Mutating a nanobody against a bacterial DUF5753 protein

The target was a bacterial DUF5753 domain-containing protein, or possibly one domain of it. The site was a helical face, rich in acidic residues and alanines, together with a neighbouring strand. Every structure and binding effect described here came from computation, not measurement.

Target sequence: MVQMVIDGDTLHLRMRGIDQILALRSELSVPLAHIRAVTIRPTEAHSWFHGLRFGTNLPGVVTAGTFLTGDGLVFWDVHDPDKTIALDIEHEFYKRVIVEVEGSPEDAAAQIDAARETVLRRS

Starting nanobody: QVQLVESGGGLVQAGDSLRLSCAASGLTSSNYIMGWFRQAPGREREFVASINWSTGKAYGTDSVKGRFAISRDNAKNTMYLQMNSLKPEDTAVYYCAAKRYYNAPGQYPYWGQGTQVTVSS

Predicted starting complex, target first:
């Protein structure tokens, strides 16, 4: 689970509890202008939770971390797949960020959308 | 097909209040973000406020902070923009717009025709 904080034109995803240890970081920061899409309850979150078809996840072992896919690096922090969003990102180390958010993923997506409207108009 | 119709614009004096309405039809679910945009003559269209249609949680830009409030009535499929302490700088055509969560950032596919708000000094 991450806490979302928007500071000017940057989205900060702050890790909580043991996820800081599992992810080897306390925060991931993404410029709002580099976020190309926001998806609610991405398909990967449910596939991972119900046993991934790729065979790289042990049951109950990996809930946060960095993964290499055919499309690039993915940041993952999911305990409850029903509370997840995915961010598609350009010009960053990660191409996709899949995280469990506080509260509803619908509200998280709406908050990011409103912040992007503000930033995109300025640039 | 989603259709949006604004109403409630007009000519008011600085310091007055005005409430805009956006009647929406063709919404197939509550999975929308609904927003208000405005465009003054010779300027680019700017974001004013948005609301998560499923939860009612609202977001707004700093330029209207504390003066404008967005709300909804799900039973009537209507979004409102309450504009208080109006200033001449608020003079613009106001548009309601809608998007699904999955639409590209910064892109609203559904727009109303707009309603004129004119604030005299």
């Amino acid at each position: 689970m991450v806490q979302m904080v928007i500071d000017g034109d940057t989205l900060h995803l702050r890790m909580r509890g043991i996820d800081q240890i599992l992810a080897l970081r306390s925060e991931l920061s993404v410029p709002l202008a580099h976020i190309r899409a926001v998806t609610i309850r991405p398909t990967e979150a449910h596939s991972w939770f119900h046993g991934l078809r790729f065979g790289t996840n042990l049951p109950g072992v990996v809930t946060a971390g960095t993964f290499l896919t055919g499309d690039g690096l993915v940041f993952w922090d999911v305990h409850d797949p029903d509370k997840t969003i995915a961010l598609d990102i350009e010009h960053e180390f990660y191409k996709r960020v899949i995280v469990e958010v506080e509260g509803s993923p619908e509200d998280a997506a709406a908050q990011i959308d409103a912040a992007r409207e503000t930033v995109l108009r300025r640039s | 097909q989603v259709q949006l119709v604004e109403s409630g614009g007009g000519l008011v004096q600085a310091g007055d209040s005005l409430r805009l309405s956006c009647a929406a039809s063709g919404l197939t679910s509550s999975n929308y973000i609904m927003g208000w945009f405005r465009q003054a003559p010779g300027r680019e269209r700017e974001f004013v406020a948005s609301i998560n249609w499923s939860t009612g949680k609202a977001y707004g830009t700093d330029s209207v902070k504390g003066r404008f409030a967005i709300s909804r009535d799900n039973a009537k499929n209507t979004m409102y923009l309450q504009m208080n302490s109006l200033k001449p700088e608020d003079t613009a055509v106001y548009y309601c717009a809608a998007k699904r969560y999955y639409n590209a950032p910064g892109q609203y596919p559904y727009w109303g025709q707009g309603t004129q708000v004119t604030v005299s000094s």

Numbering runs sequentially along each chain and follows no antibody scheme. At the start, the binder's Ile33 (CDR1), framework Phe37 and Phe47, and CDR2 lay along the target helix between Glu106 and Glu117. The binder's CDR3 formed a salt bridge from Lys99 to target Asp113 and reached across to the strand at target Ala37 and Ile40. Each step mutated the reference, meaning the best design so far.

Step 1. Carrying Tyr59Arg, the binder was predicted to bind worse than the reference. This CDR2 tyrosine had hydrogen-bonded to the backbone of target Asp107 and rested against Ala110, Gln111 and Ala114. The arginine variant could not be placed reliably, so its contacts were unknown. A flexible, charged chain was probably a poor substitute for a ring over these alanines. The reference stayed.

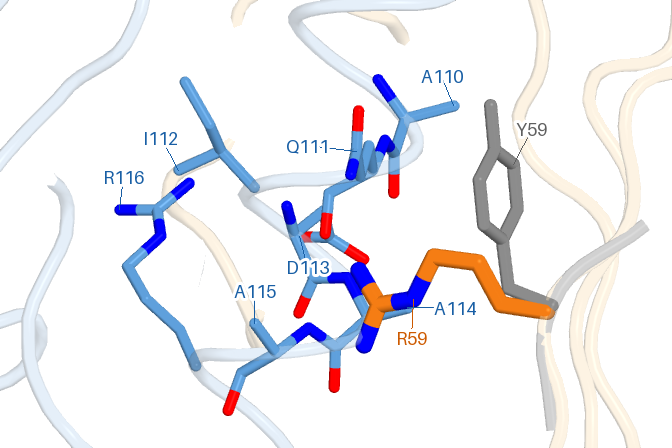
Tyr59Arg laid onto the earlier pose near target Ala110, Gln111 and Ala114, with the old side chain gray, the new one orange and target residues blue. Only one of the repeated predictions is pictured each time, with dashes for its possible hydrogen bonds; only those that persist from model to model count as bonds in the text.

Step 2. Modeling suggested that, upon Pro105Asp, the binder gained affinity. The CDR3 proline had leaned on target Ala37 and Arg116, whereas the aspartate kept no consistent contact, and binder Asn52 also lost touch with target Ala110. The contacts did not explain the gain, though removing proline may have freed the loop backbone. This design became the reference.

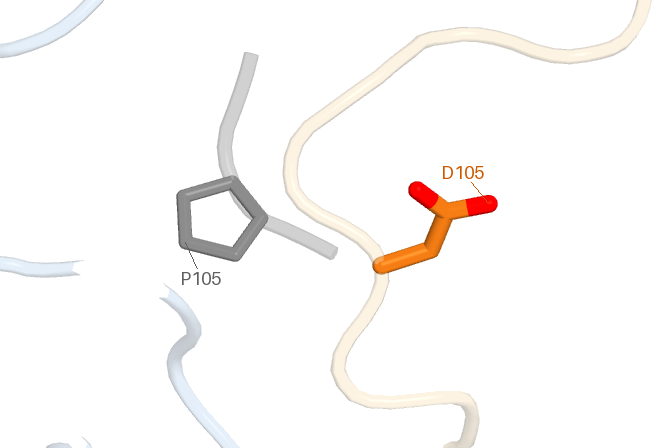
Pro105Asp, with the old binder laid onto the new pose and no target residue close enough to draw.

Step 3. If Asn52Ala were tested, the prediction was that it would come out far ahead of the reference. The CDR2 asparagine had hydrogen-bonded to target Asp107 and the backbone of Glu106; alanine only grazed these residues and Ala110. Meanwhile, binder Tyr101 picked up a hydrogen bond to the Glu106 backbone and a contact with target Ala109. The smaller side chain may have let that ring settle against the helix, outweighing the lost bonds. The mutation was kept.

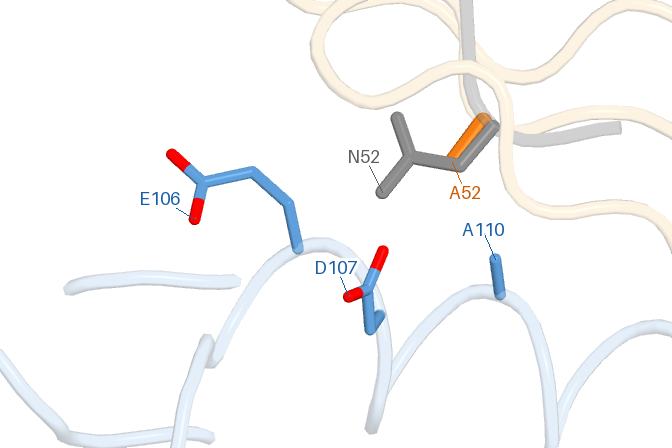
Asn52Ala beside target Glu106, Asp107 and Ala110.

Step 4. Tyr108Asp was worth a look because it greatly impaired predicted binding. The CDR3 tyrosine had hydrogen-bonded to target Asp113 and lain against Glu117. No dependable pose emerged for the variant, but a short carboxylate facing two acids would plausibly be repelled. Tyr108 was retained.

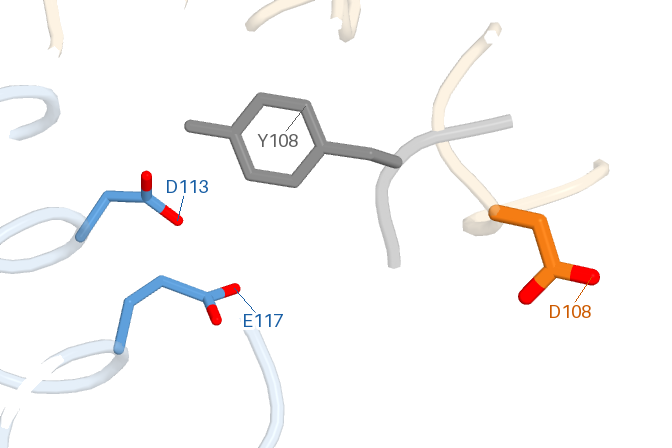
Tyr108Asp laid onto the earlier pose, with target Asp113 and Glu117.

Step 5. Tyr101Asp made computed binding much weaker. The CDR3 ring had touched target Ile40, Glu106 and Ala109, linking strand and helix, and had hydrogen-bonded to the Glu106 backbone. Aspartate held no lasting contact, probably being too short and polar for this partly hydrophobic spot. The reference was unchanged.

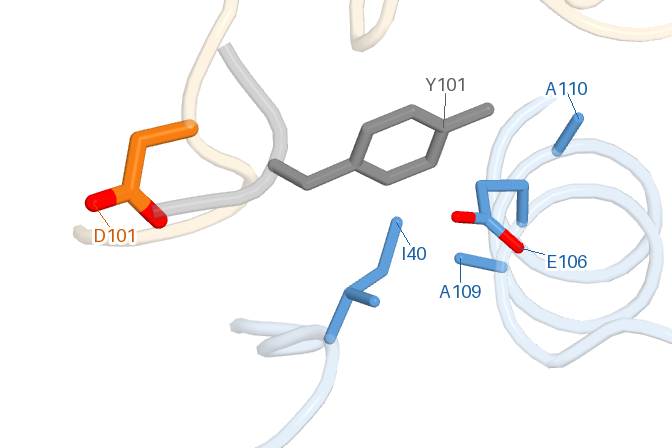
Tyr101Asp with target Ile40, Glu106, Ala109 and Ala110.

Step 6. Carrying Tyr59Arg, now alongside Ala52 and Asp105, the binder was expected to bind far worse than the reference. The tyrosine still had its bond to the target Asp107 backbone and its footing on the helix, while the variant again had no trustworthy placement. The accepted mutations had not made Tyr59 dispensable, and it stayed.

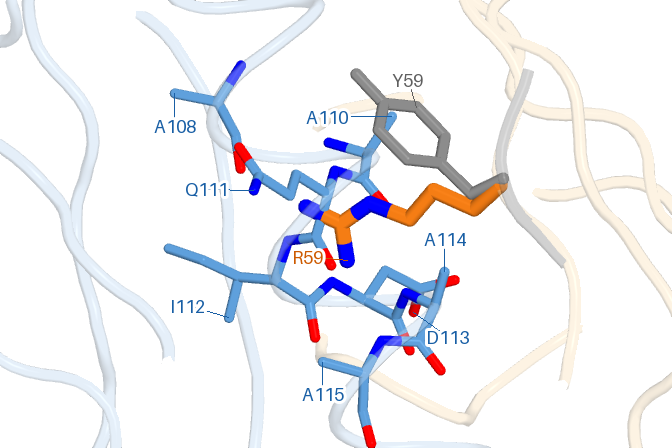
Tyr59Arg laid onto the earlier pose, near target Ala110, Gln111 and Ala114.

Step 7. Modeling suggested that, upon Tyr102Arg, the binder gained affinity. This CDR3 tyrosine had only brushed target Thr39 and Ile40, but arginine hydrogen-bonded to the backbones of target Ile40 and Arg41. Binder Tyr101 also traded its bond to the target Glu106 backbone for a backbone-to-backbone bond with Ile40. Arginine's long reach and multiple donors suit exposed carbonyls, and probably fastened CDR3 to the strand. This design became the reference.

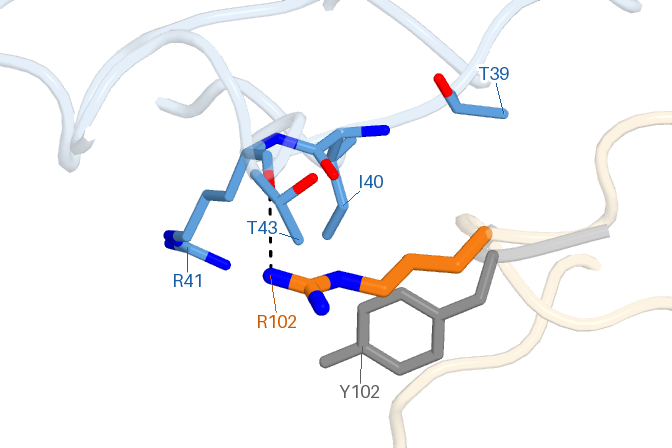
Tyr102Arg with target Thr39, Ile40, Arg41 and Thr43.

Step 8. If Tyr108Asp were tested on this new reference, modeling put it far behind. The mutation removed the hydroxyl's partnership with target Asp113, and the binder's position again became uncertain. The added grip on the strand apparently could not offset an acid facing the acidic helix. Tyr108 stayed.

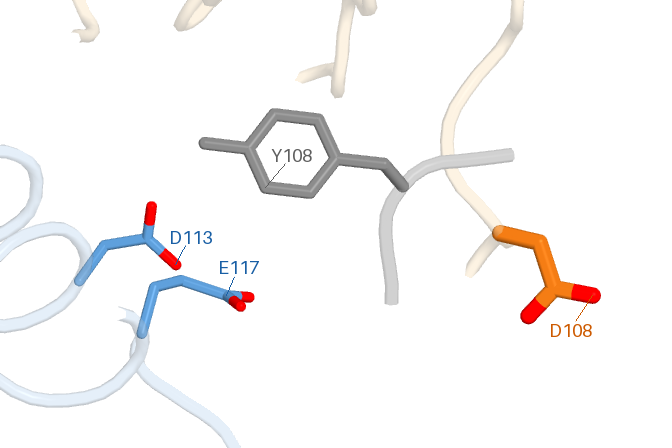
Tyr108Asp laid onto the earlier pose beside target Asp113 and Glu117.

Step 9. Asp105Tyr merited a look because it impaired modeled binding. The CDR3 aspartate had merely skimmed target Arg36 and Ala37, whereas tyrosine pressed against Ala37, Val38 and Arg116. However, the bonds from binder Tyr101 and Arg102 to the target backbone at Ile40 and Arg41 disappeared, and Tyr101 returned to the Glu106 backbone. The new packing seemed to cost more than it supplied, and Asp105 was retained.

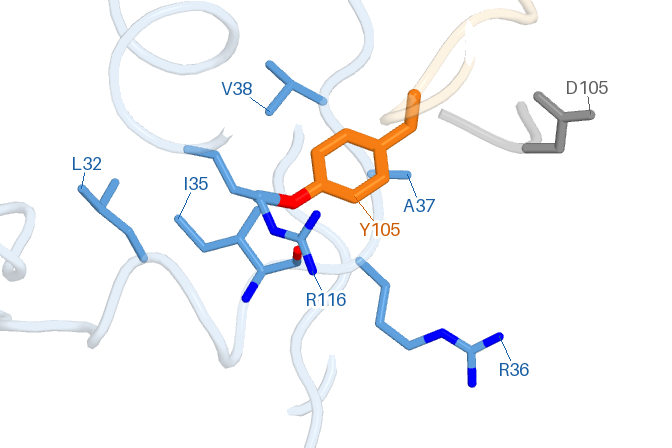
Asp105Tyr, with the old binder laid onto the new pose, near target Arg36, Ala37, Val38 and Arg116.

Step 10. Tyr101Glu made predicted binding much weaker. The tyrosine had been seated against target Ile40, Glu106 and Ala109, with its backbone bonded to Ile40; the variant could not be positioned with confidence. Glutamate's extra length did not rescue an acid here, suggesting that the loss of the ring, negative charge near Glu106, or both were responsible. The reference stood.

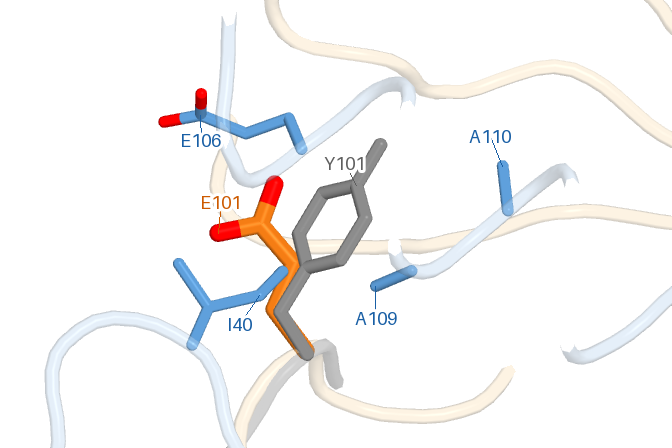
Tyr101Glu with target Ile40, Glu106, Ala109 and Ala110.

Step 11. Carrying Ile33Thr, the binder was computed to bind far worse than the reference. The CDR1 isoleucine had nestled against target Ala110 and Asp113, and the variant had no reliable binding arrangement. Threonine keeps the branched shape but is smaller and polar, so hydrophobic bulk probably mattered. Ile33 stayed.

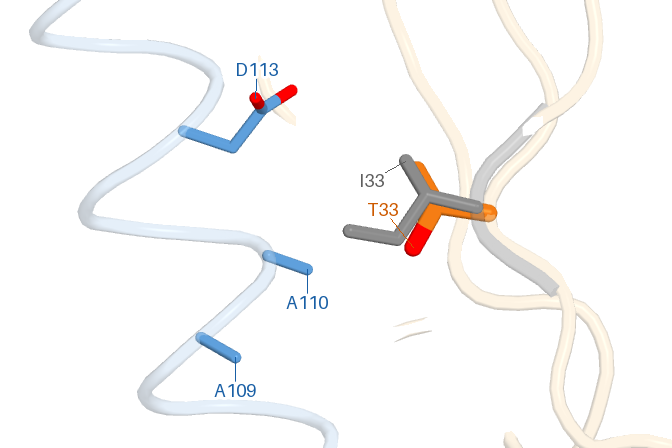
Ile33Thr laid onto the earlier pose, with target Ala109, Ala110 and Asp113.

Step 12. Modeling suggested that, upon Gly106Met, the binder lost affinity. This CDR3 glycine had been in faint contact with target Arg36, Ala37 and Arg116. Methionine lay against both arginines, but binder Tyr101 and Arg102 lost their bonds to the target backbone at Ile40 and Arg41. A side chain here may have shifted the loop, and it was not adopted.

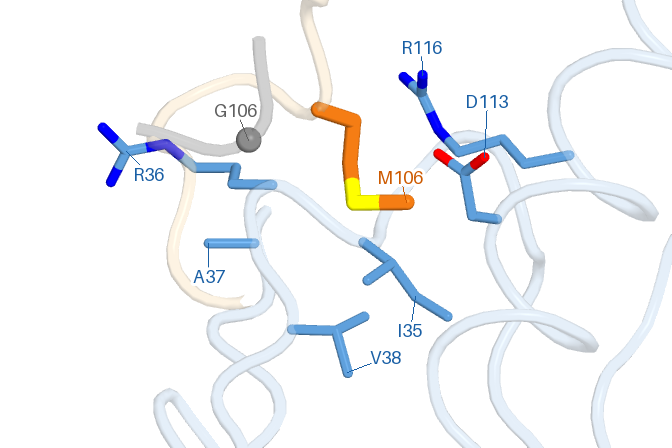
Binder Gly106Met near target Arg36, Ala37 and Arg116.

Step 13. If Tyr59Arg were tested with Arg102 present, it was expected to fall far behind the reference. As before, a ring covering target Ala110, Gln111 and Ala114 was removed and the resulting pose was doubtful. Positive charge alone evidently did not suit every part of this acidic helix. Tyr59 remained.

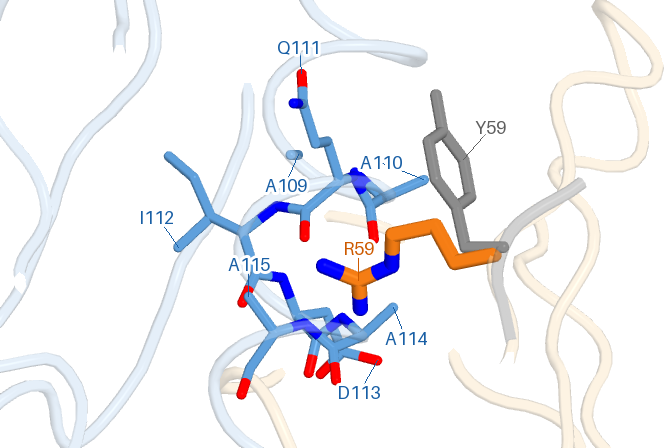
Tyr59Arg laid onto the earlier pose, with target Ala110, Gln111, Asp113 and Ala114.

Step 14. Ser54Asp deserved a look because it severely impaired predicted binding. The CDR2 serine had only just reached target Glu106. Aspartate pressed against it, bringing like charges together, and the backbone bond between binder Tyr101 and target Ile40 was lost. Repulsion probably contributed, and the mutation was dropped.

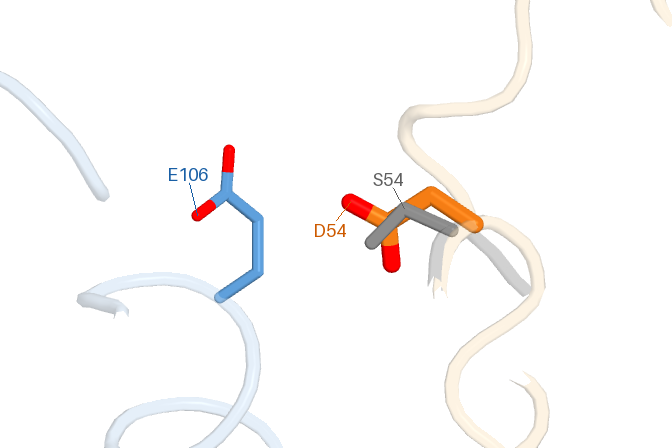
Ser54Asp beside target Glu106.

Step 15. Ser54Asn made computed binding weaker. Asparagine also sat against target Glu106, and the bond from binder Tyr101 to target Ile40 again vanished. Since this neutral counterpart of aspartate carried a smaller penalty, extra bulk seemed unfavorable in itself, with negative charge adding to the cost. Ser54 was kept.

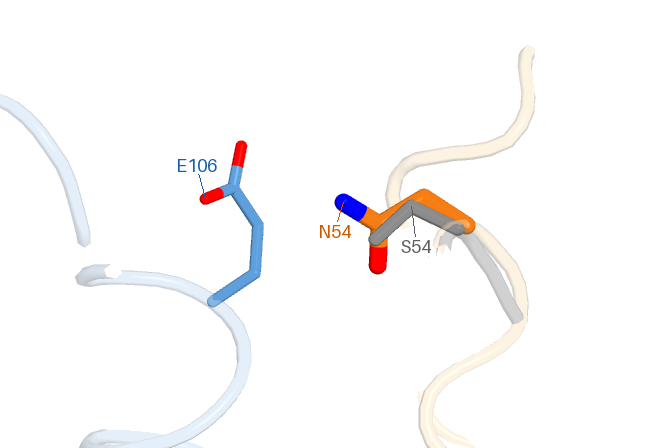
Ser54Asn beside target Glu106.

Step 16. Carrying Gly106Tyr, the binder was predicted to bind worse than the reference. Where glycine had made little contact, the ring reached target Arg36, Arg116 and Leu120. Binder Tyr101 regained its bond to the target Glu106 backbone, but it and Arg102 lost theirs to the strand region. As with methionine, added bulk appeared to disturb the loop, so glycine stayed.

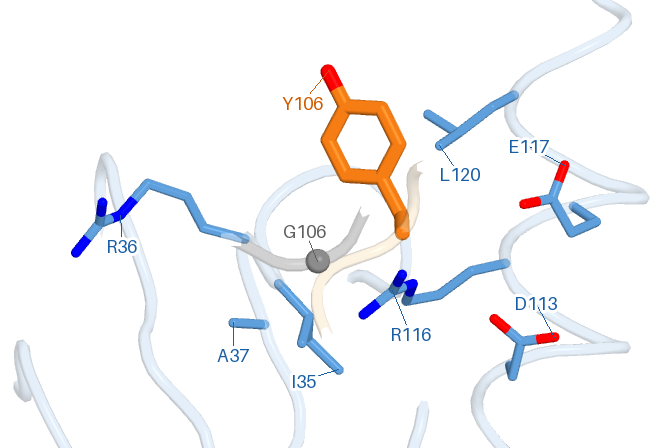
Binder Gly106Tyr near target Arg36, Arg116 and Leu120.

Step 17. Modeling suggested that, upon Asp105Glu, the binder lost affinity. Glutamate, like aspartate, hardly engaged target Arg36 and Ala37. Even so, binder Tyr101 and Arg102 lost their bonds to the target backbone at Ile40 and Arg41, and Tyr101 switched back to Glu106. With charge unchanged, aspartate's advantage may have lain in its effect on loop shape. The reference held.

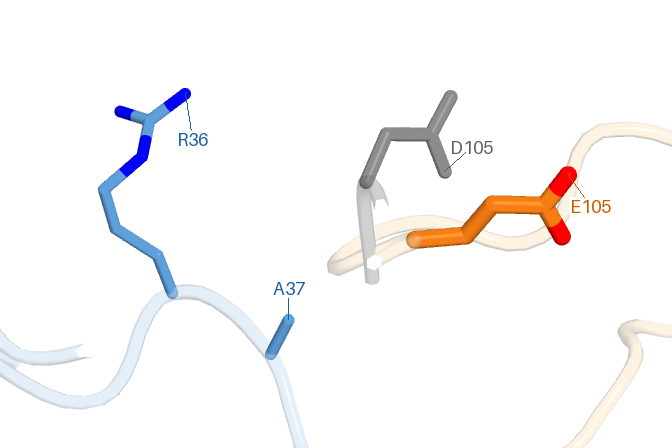
Asp105Glu with target Arg36 and Ala37.

The best design overall came from step 7 and carried Asn52Ala + Tyr102Arg + Pro105Asp. It was predicted to bind far better than the starting nanobody, with moderate confidence in the modeled interface.

Final nanobody: QVQLVESGGGLVQAGDSLRLSCAASGLTSSNYIMGWFRQAPGREREFVASIAWSTGKAYGTDSVKGRFAISRDNAKNTMYLQMNSLKPEDTAVYYCAAKRYRNADGQYPYWGQGTQVTVSS

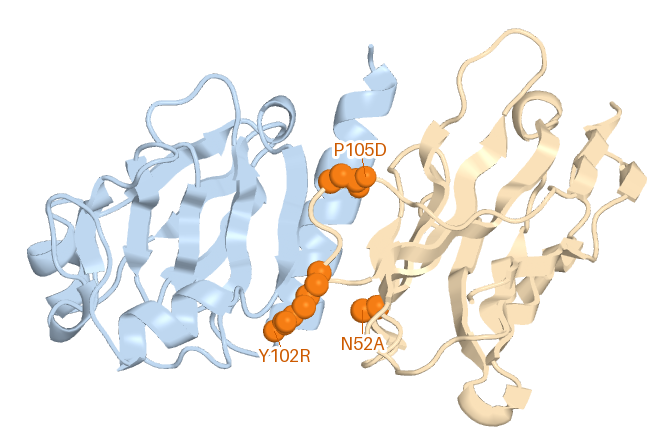
The whole final complex, with the target pale blue, the binder pale orange and side chains that differ from the start as orange spheres.

Along the target helix, the predictions favored hydrophobic bulk at binder Ile33 and tyrosines at 59, 101 and 108. The first three covered the target's alanines, while Tyr108 hydrogen-bonded to target Asp113. Binder Lys99 paired with that same acid, Thr55 and Lys57 met target Asp107, and Phe37 and Phe47 lay against target Glu117, although these positions were not varied.

At the strand, the predictions favored binder Arg102 and the backbone of Tyr101 bonding to the target backbone around Ile40 and Arg41; the backbone of binder Ala104 also bonded to target Arg36. Small side chains were preferred at binder positions with little direct contact: alanine at 52, serine at 54, aspartate at 105 and glycine at 106. The changes to avoid were acids at binder positions 54, 101 and 108, arginine at 59, threonine at 33, and larger residues at 54, 105 or 106, which came with lost hydrogen bonds to the strand even when they added packing.